The binder, an antibody Fv, covers a surface built mostly from strands and their adjoining loops, where hydrophobic side chains lie among many glutamates. This surface belongs to a DUF4926 domain-containing protein from Pseudomonadota. All structures and binding effects here are computed predictions, not measurements.

Target sequence: MSAMKENDTFQLSRPVEAELIGEHTAVTLPTGTTVAVVLVFGDPTSPEAYEIEAYLPETDRYALATIAARDI

Starting binder: VH: QVQLVQSGAEVKKPGASVKVSCKASGYTFGSQLLNWMRQAPGQGLEWMGWIELSGDLTKYADKFQGRVTFTLDTSISTAYMELSRLRSDDTAVYYCARILYSQRDARSYWGQGTLVTVSS VL: DVVMTQSPLSLPVTLGQPASISCRSSQSLVNNAGNSLLHWYLQKPGQSPQLLIYKASNRASGVPDRFSGSGSGTDFTLKISRVEAEDVGVYYCMQIRYTPWTFGQGTKLEIK

A model of the two together, with the target as the first chain:
């Protein structure tokens, strides 16, 4: 995959363990969840990982996770 | 509450290795980054690299490449930093840190630090 | 590597007076979202660093409002409107736009 930038969105290709914002509670984001890139880790032209954020409409909550760039 | 608790101080001779542990509590290891920093006495902070807590990715600052290894034992929620071929200028306090940034908040969790003294 | 330059390196202040610390980066820290990825930390004597300001101007949770951050791109300022005894320590700016992540040299704030 080409390098992603902050504010890009994509759908998860596998489940991801995330953390609810405002709590220290784990949540699993299912495959197909739309997430936004919040932060790019590593060289911006060749990112190694991304911080992602998902909105969970069932609970009106947001979740954070980090995923490796090669896993997208 | 999220806590990072590090192993105790170490005294080493030049040429030896040291392995510092960082145990997480109140936080489940996953697809998150754990950073390692150090601070020599009377000096500023220096980033050593990160490990992704699923174990798939490590990044080492070039200065430490070839001498440092980050590892995990997820069964006990513990990360390790091993630095080899120690020299006197490796004397420092070593920190593990988890840093999160969202569009809405930021969090920074640092271990208490581990003093490593390298002396003859 | 991105060089972070703080000034002053030593900052003696009278209790109740304002303080100001400057941080300059050798490259722009602005990301694609328009945020400057510049953070301010305080390391109190004998403690680990603690986050004060993230993304140049946002106070971290629990940080008193006498602390404020400003600037973008390459030039940043941390201000303390009225210095209190608990503010003693070393202040670092830190950038996370580019690896390796780098810190300023630190500014030691002391009560004179």
């Amino acid at each position: 995959m080409s390098a992603m930038k902050e504010n890009d969105t994509f759908q998860l290709s596998r489940p991801v363990e995330a953390e609810l914002i405002g709590e220290h509670t784990a949540v699993t984001l299912p495959t197909g969840t739309t997430v936004a890139v919040v932060l790019v880790f590593g060289d911006p032209t060749s990112p190694e990982a991304y911080e992602i954020e998902a909105y969970l409409p069932e609970t009106d909550r947001y979740a954070l996770a980090t995923i490796a760039a090669r896993d997208i | 509450q999220v806590q990072l608790v590090q192993s105790g101080a170490e005294v080493k001779k030049p040429g030896a290795s040291v392995k510092v542990s960082c145990k997480a509590s109140g936080y489940t290891f996953g697809s998150q980054l754990l950073n390692w920093m150090r601070q020599a006495p009377g000096q500023g902070l220096e980033w050593m690299g990160w490990i992704e807590l699923s174990g798939d990715l490590t990044k080492y600052a070039d200065k430490f490449q070839g001498r440092v290894t980050f590892t995990l034992d997820t069964s006990i929620s513990t990360a390790y930093m091993e630095l080899s071929r120690l020299r006197s200028d490796d004397t420092a306090v070593y920190y593990c840190a988890r840093i999160l940034y969202s569009q809405r908040d930021a969090r920074s969790y640092w271990g208490q630090g581990t003093l490593v003294t390298v002396s003859s | 590597d991105v060089v972070m330059t703080q000034s002053p390196l030593s900052l003696p202040v009278t209790l109740g007076q304002p303080a100001s610390i400057s941080c300059r980066s050798s490259q722009s820290l602005v990301n694609n979202a328009g945020n400057s990825l510049l953070h301010w930390y305080l390391q109190k004597p004998g403690q680990s660093p603690q986050l004060l300001i993230y993304k140049a101007s946002n106070r971290a949770s629990g940080v008193p409002d006498r602390f404020s951050g400003s600037g973008s791109g390459t030039d940043f300022t941390l201000k303390i409107s009225r210095v209190e005894a608990e503010d003693v320590g070393v202040y670092y700016c830190m950038q996370i736009r580019y690896t390796p992540w780098t810190f300023g040299q630190g500014t030691k704030l002391e009560i004179k």

Binder residues carry H: for the heavy chain or L: for the light chain, and target residues have no prefix. Numbering is sequential along each chain. Each mutant is compared with the parent, the best design so far.

## H:Ser102 to Gly

In CDR-H3, H:Ser102 rests against Leu64. What happens when Gly takes its place?

Prediction: Modelled binding is about the same, and the parent stays. Gly only grazes Val38 and Leu64, so the serine side chain probably contributes little.

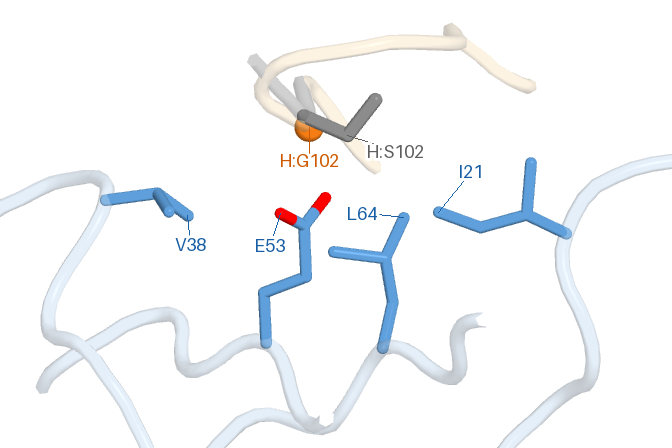
H:Ser102 to Gly, with the old side chain in gray, the new residue in orange, and target residues Ile21, Val38, Glu53 and Leu64 in blue. Throughout, dashed lines are the polar contacts of just the one model drawn; the description keeps to bonds found in a majority of the models.

## H:Ser102 to Lys and H:Gln103 to Met

These CDR-H3 neighbours touch Leu64 and Val38, respectively. How do Lys and Met fare there?

Prediction: The pair is predicted to impair binding. No reliable pose emerges, so contacts cannot explain the result, and neither mutation can be singled out.

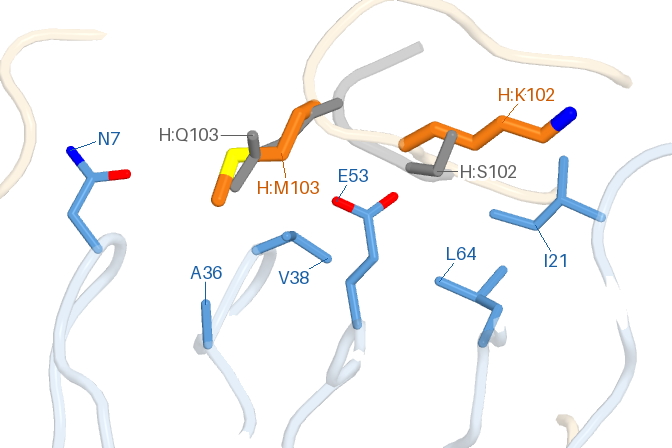
H:Ser102 to Lys and H:Gln103 to Met, with Val38, Glu53 and Leu64.

## H:Ser31 to Trp

H:Ser31, in CDR-H1, forms a backbone-to-backbone hydrogen bond with Thr66. What does a bulky Trp do here?

Prediction: The computed effect is neutral, and Ser stays. Trp keeps the backbone bond and leans on Glu17, apparently finding room but little benefit.

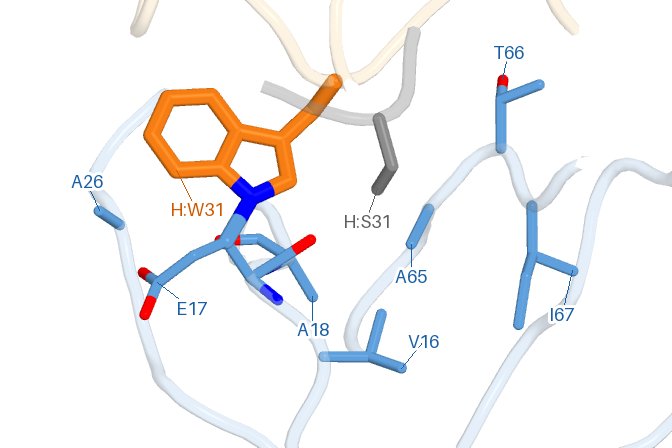
H:Ser31 to Trp, with Val16, Glu17 and Thr66.

## L:Ile96 to Val

L:Ile96 of CDR-L3 sits against Leu39. Does shortening it to Val matter?

Prediction: The modelled interaction gets weaker. Losing a methyl group might loosen the hydrophobic packing, but the mutant's pose is too uncertain to tell.

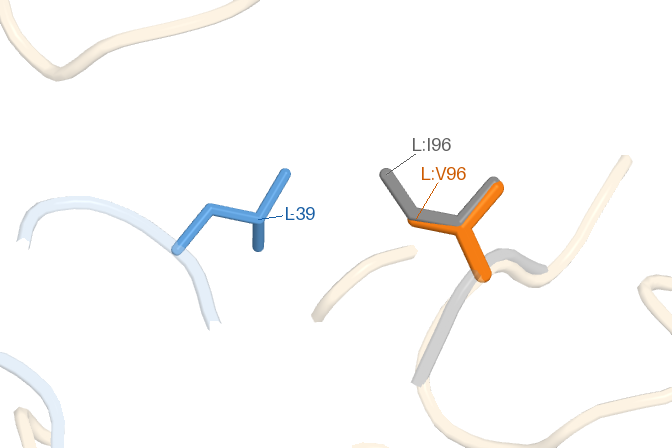
L:Ile96 to Val, laid onto the parent's pose beside Leu39.

## H:Gln103 to Phe

H:Gln103 touches Val38 from CDR-H3. What follows if it becomes Phe?

Prediction: This mutation is predicted to stabilize the complex, and the mutant becomes the parent. Phe lies across Ala36, Val37, Val38 and Glu53, while its backbone hydrogen bonds to Glu53. An aromatic ring likely covers this largely nonpolar patch better than a polar amide can. Farther away, L:Asn35 and L:Lys55 gain polar contacts with Glu6.

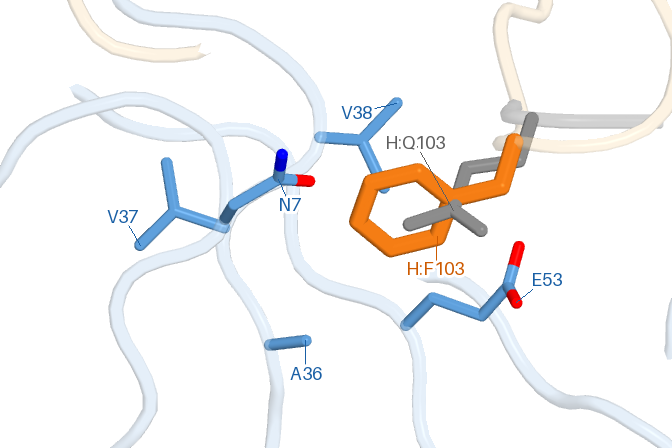
H:Gln103 to Phe, with Ala36, Val37, Val38 and Glu53.

## L:Ala33 to Gln

In CDR-L1, L:Ala33 contacts Glu6. How does the longer Gln compare?

Prediction: The predicted effect is negative. Gln touches Glu6 without adding a hydrogen bond, and the backbone bond from H:Phe103 to Glu53 disappears. The extra bulk may shift the fit.

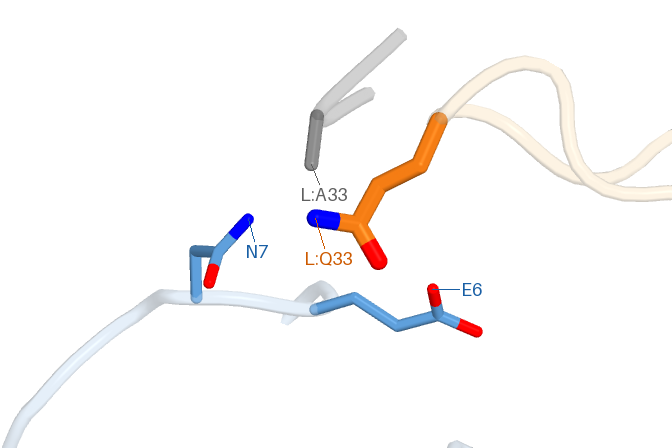
L:Ala33 to Gln, with Glu6 and Asn7.

## H:Leu33 to Asn and H:Lys59 to His

H:Leu33 of CDR-H1 nestles against Phe41 and Thr66, while H:Lys59 of CDR-H2 forms a salt bridge with Glu48. What if they become Asn and His?

Prediction: Together they are predicted to destabilize the complex. Asn hydrogen bonds to Thr66 but leaves Phe41, and His replaces the salt bridge with a hydrogen bond. Either the lost hydrophobic contact or the lost charge pair could be responsible.

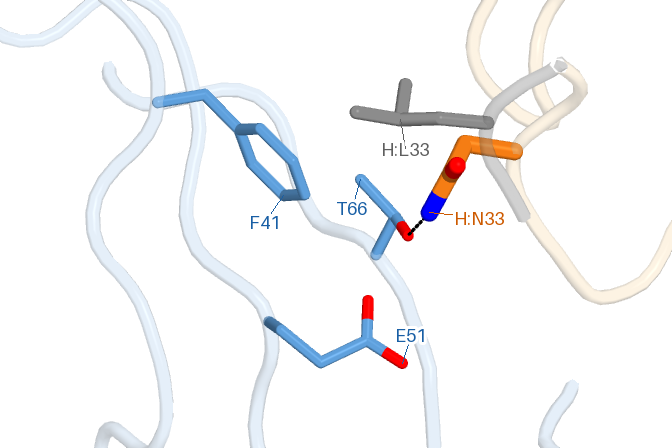
H:Leu33 to Asn, with Phe41, Glu51 and Thr66.

## H:Leu33 to Phe and H:Arg104 to Val

H:Leu33 meets Phe41 and Thr66, and H:Arg104 of CDR-H3 pairs with Glu53 and touches Tyr62. What comes of substituting Phe and Val?

Prediction: Modelled binding weakens. Phe keeps the leucine's contacts and adds Ala49, but Val makes no lasting contact with the target. Losing the arginine's salt bridge is a plausible cause, though the ring could also carry a cost.

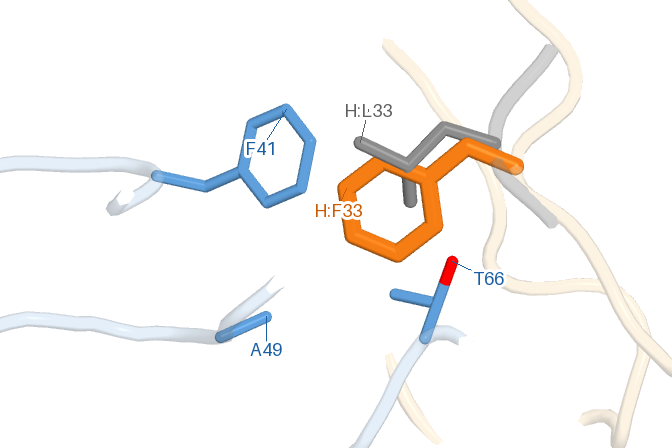
H:Leu33 to Phe, with Phe41, Ala49 and Thr66.

## H:Ser31 to Gly

In the current parent, H:Ser31 hydrogen bonds to the backbones of Glu17 and Thr66. What does changing it to Gly do?

Prediction: The change is predicted to impair binding. Gly still bonds to Thr66 but loses Glu17. Since Trp also reaches Glu17 and is tolerated in the starting design, having a side chain here may matter, whether for that contact or for limiting flexibility.

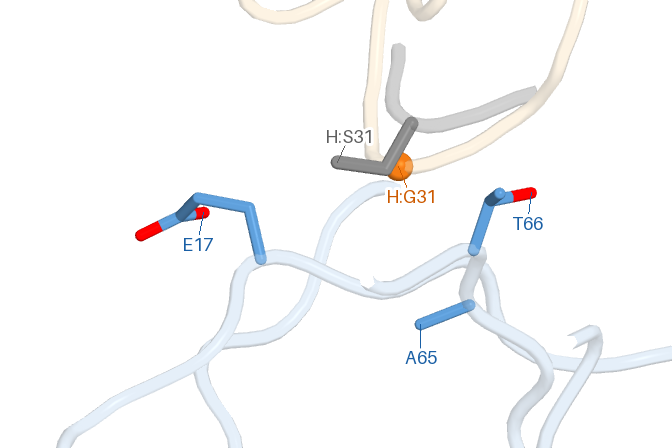
H:Ser31 to Gly, with Glu17, Ala65 and Thr66.

## H:Leu33 to Tyr

H:Leu33 lies against Phe41 and Thr66. How does Tyr fare as the only mutation?

Prediction: Its computed effect is negative. Tyr touches the same residues, while H:Phe103 slips off Val37. Local contacts offer no clear explanation, but the results with Asn, Phe and Tyr are all consistent with a site that prefers a medium-sized aliphatic group.

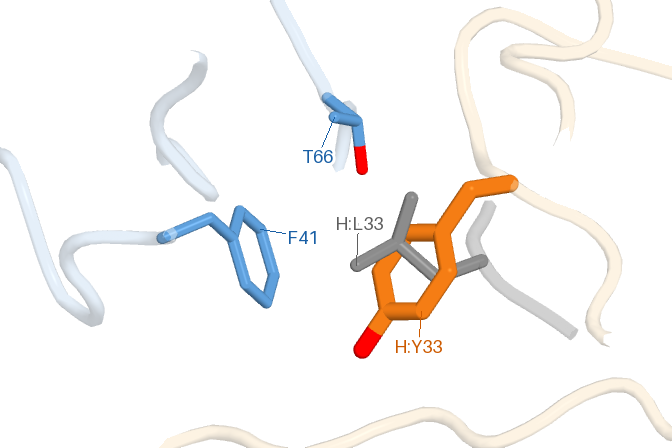
H:Leu33 to Tyr, with Phe41 and Thr66.

## H:Leu57 to Gln

H:Leu57, in CDR-H2, leans on Glu48. What happens with a polar Gln instead?

Prediction: Gln is predicted to destabilize the complex. It bonds to the Glu48 backbone and touches Ala68, while L:Lys55 loses its salt bridge to Glu6. The new hydrogen bond may not repay the cost of stripping water from the amide.

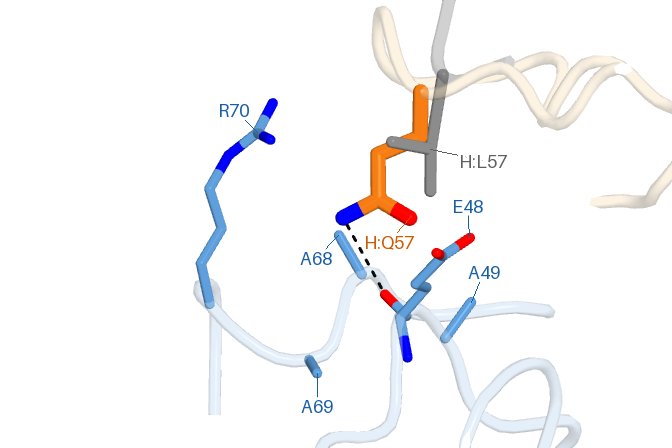
H:Leu57 to Gln, with Glu48, Ala49 and Ala68.

## H:Glu52 to Gln

H:Glu52 of CDR-H2 rests on Thr66. Does swapping its carboxylate for the amide of Gln make a difference?

Prediction: The modelled interaction gets much stronger, making this mutant the parent. Gln hydrogen bonds to the Thr66 backbone. Elsewhere, H:Gln32 bonds to Glu51 and H:Asp56 forms a salt bridge with Arg70. The likely advantage is that Gln keeps the shape of Glu while adding a hydrogen bond donor and removing a negative charge facing an acidic target.

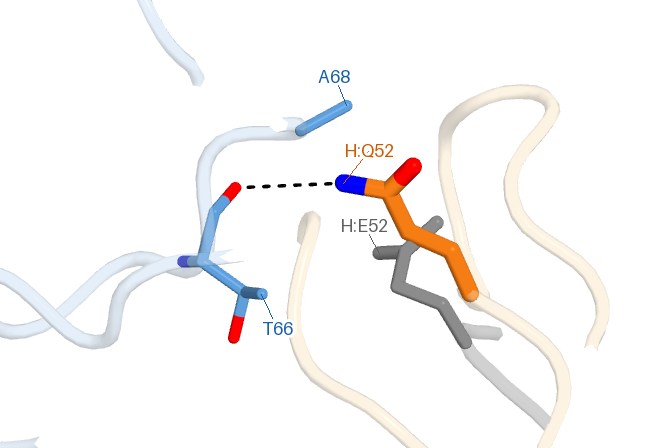
H:Glu52 to Gln, with Thr66 and Ala68.

## H:Lys59 to Arg and H:Tyr101 to Ile

H:Lys59 pairs with Glu48, and H:Tyr101 of CDR-H3 contacts Leu39. How do Arg and Ile compare?

Prediction: The pair is predicted to improve binding, and both mutations join the parent. Arg keeps the salt bridge and Ile stays on Leu39, while H:Asp105 and H:Arg107 now reach Ile21. CDR-H3 may be settling more snugly, but neither mutation can claim the gain alone.

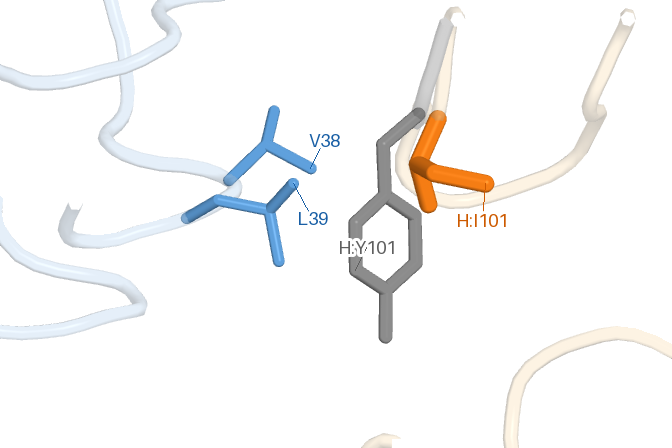
H:Tyr101 to Ile, with Val38 and Leu39.

## H:Arg59 to Tyr and H:Arg98 to Gln

H:Arg59 forms a salt bridge with Glu48, as H:Arg98 of CDR-H3 does with Glu19. What is the effect of Tyr and Gln in their places?

Prediction: The modelled complex is less stable. Tyr still touches Glu48, but Gln has no steady partner and both salt bridges vanish. This suggests that positive charge matters in at least one of these positions.

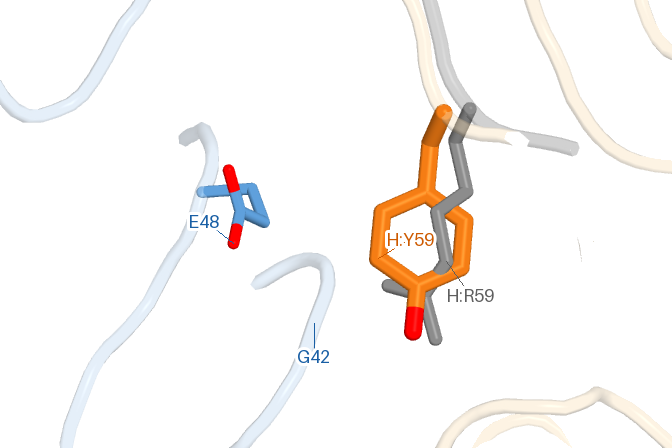
H:Arg59 to Tyr, with Gly42 and Glu48.

## L:Asn32 to Ser

L:Asn32 sits against Lys5 in the parent. What does the smaller Ser do at this CDR-L1 position?

Prediction: Computed binding is essentially unchanged, so the parent stays. Ser keeps the Lys5 contact and hydrogen bonds to the backbone and side chain of Glu6. Those bonds may simply replace ones made with water.

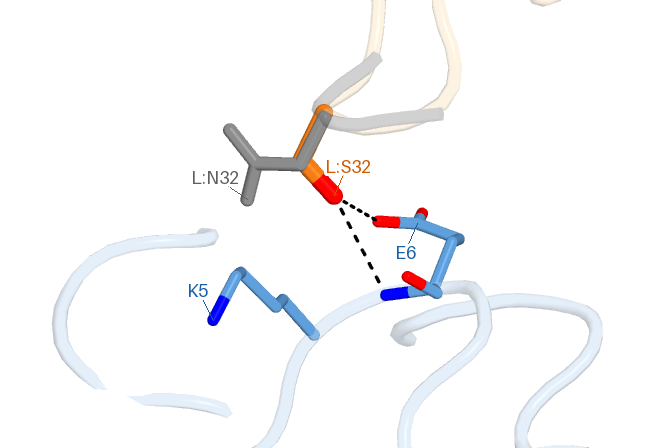
L:Asn32 to Ser, with Lys5 and Glu6.

## What this target wants

The best design overall carries H:Glu52 to Gln, H:Lys59 to Arg, H:Tyr101 to Ile and H:Gln103 to Phe, and is predicted to bind far better than the start.

Its sequence: VH: QVQLVQSGAEVKKPGASVKVSCKASGYTFGSQLLNWMRQAPGQGLEWMGWIQLSGDLTRYADKFQGRVTFTLDTSISTAYMELSRLRSDDTAVYYCARILISFRDARSYWGQGTLVTVSS VL: DVVMTQSPLSLPVTLGQPASISCRSSQSLVNNAGNSLLHWYLQKPGQSPQLLIYKASNRASGVPDRFSGSGSGTDFTLKISRVEAEDVGVYYCMQIRYTPWTFGQGTKLEIK

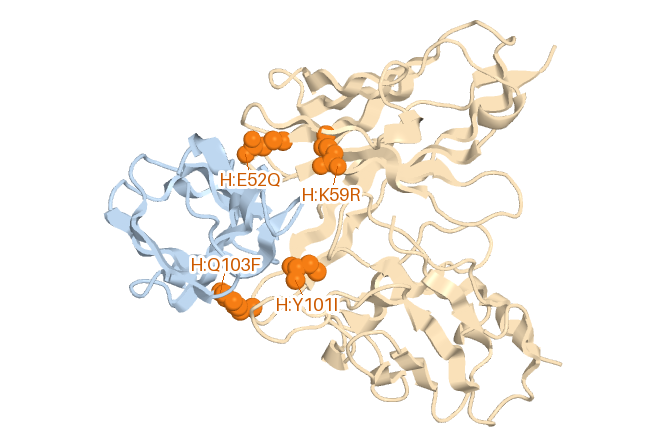
The final complex, with the target in pale blue, the binder in pale orange and the side chains that differ from the start as orange spheres.

The heavy chain carries most of the modelled interface. The predictions most clearly favor a neutral amide, H:Gln52, at the Thr66 backbone and an aromatic ring, H:Phe103, over Ala36 to Val38. They also favor keeping aliphatic H:Leu33 against Phe41, along with H:Leu57 and L:Ile96, and a side chain such as that of H:Ser31 near Glu17.

Positive charge at H:Arg59, H:Arg98 and H:Arg104 appears to suit this acidic surface, as hydrophobic H:Ile101 suits Leu39, though that evidence comes from paired mutations.

The predictions argue against an acid at H:52, Gly at H:31, Tyr at H:33, Gln at L:33, and giving up salt bridges to the target's glutamates. They favor matching charge and shape over simply adding hydrogen bonds.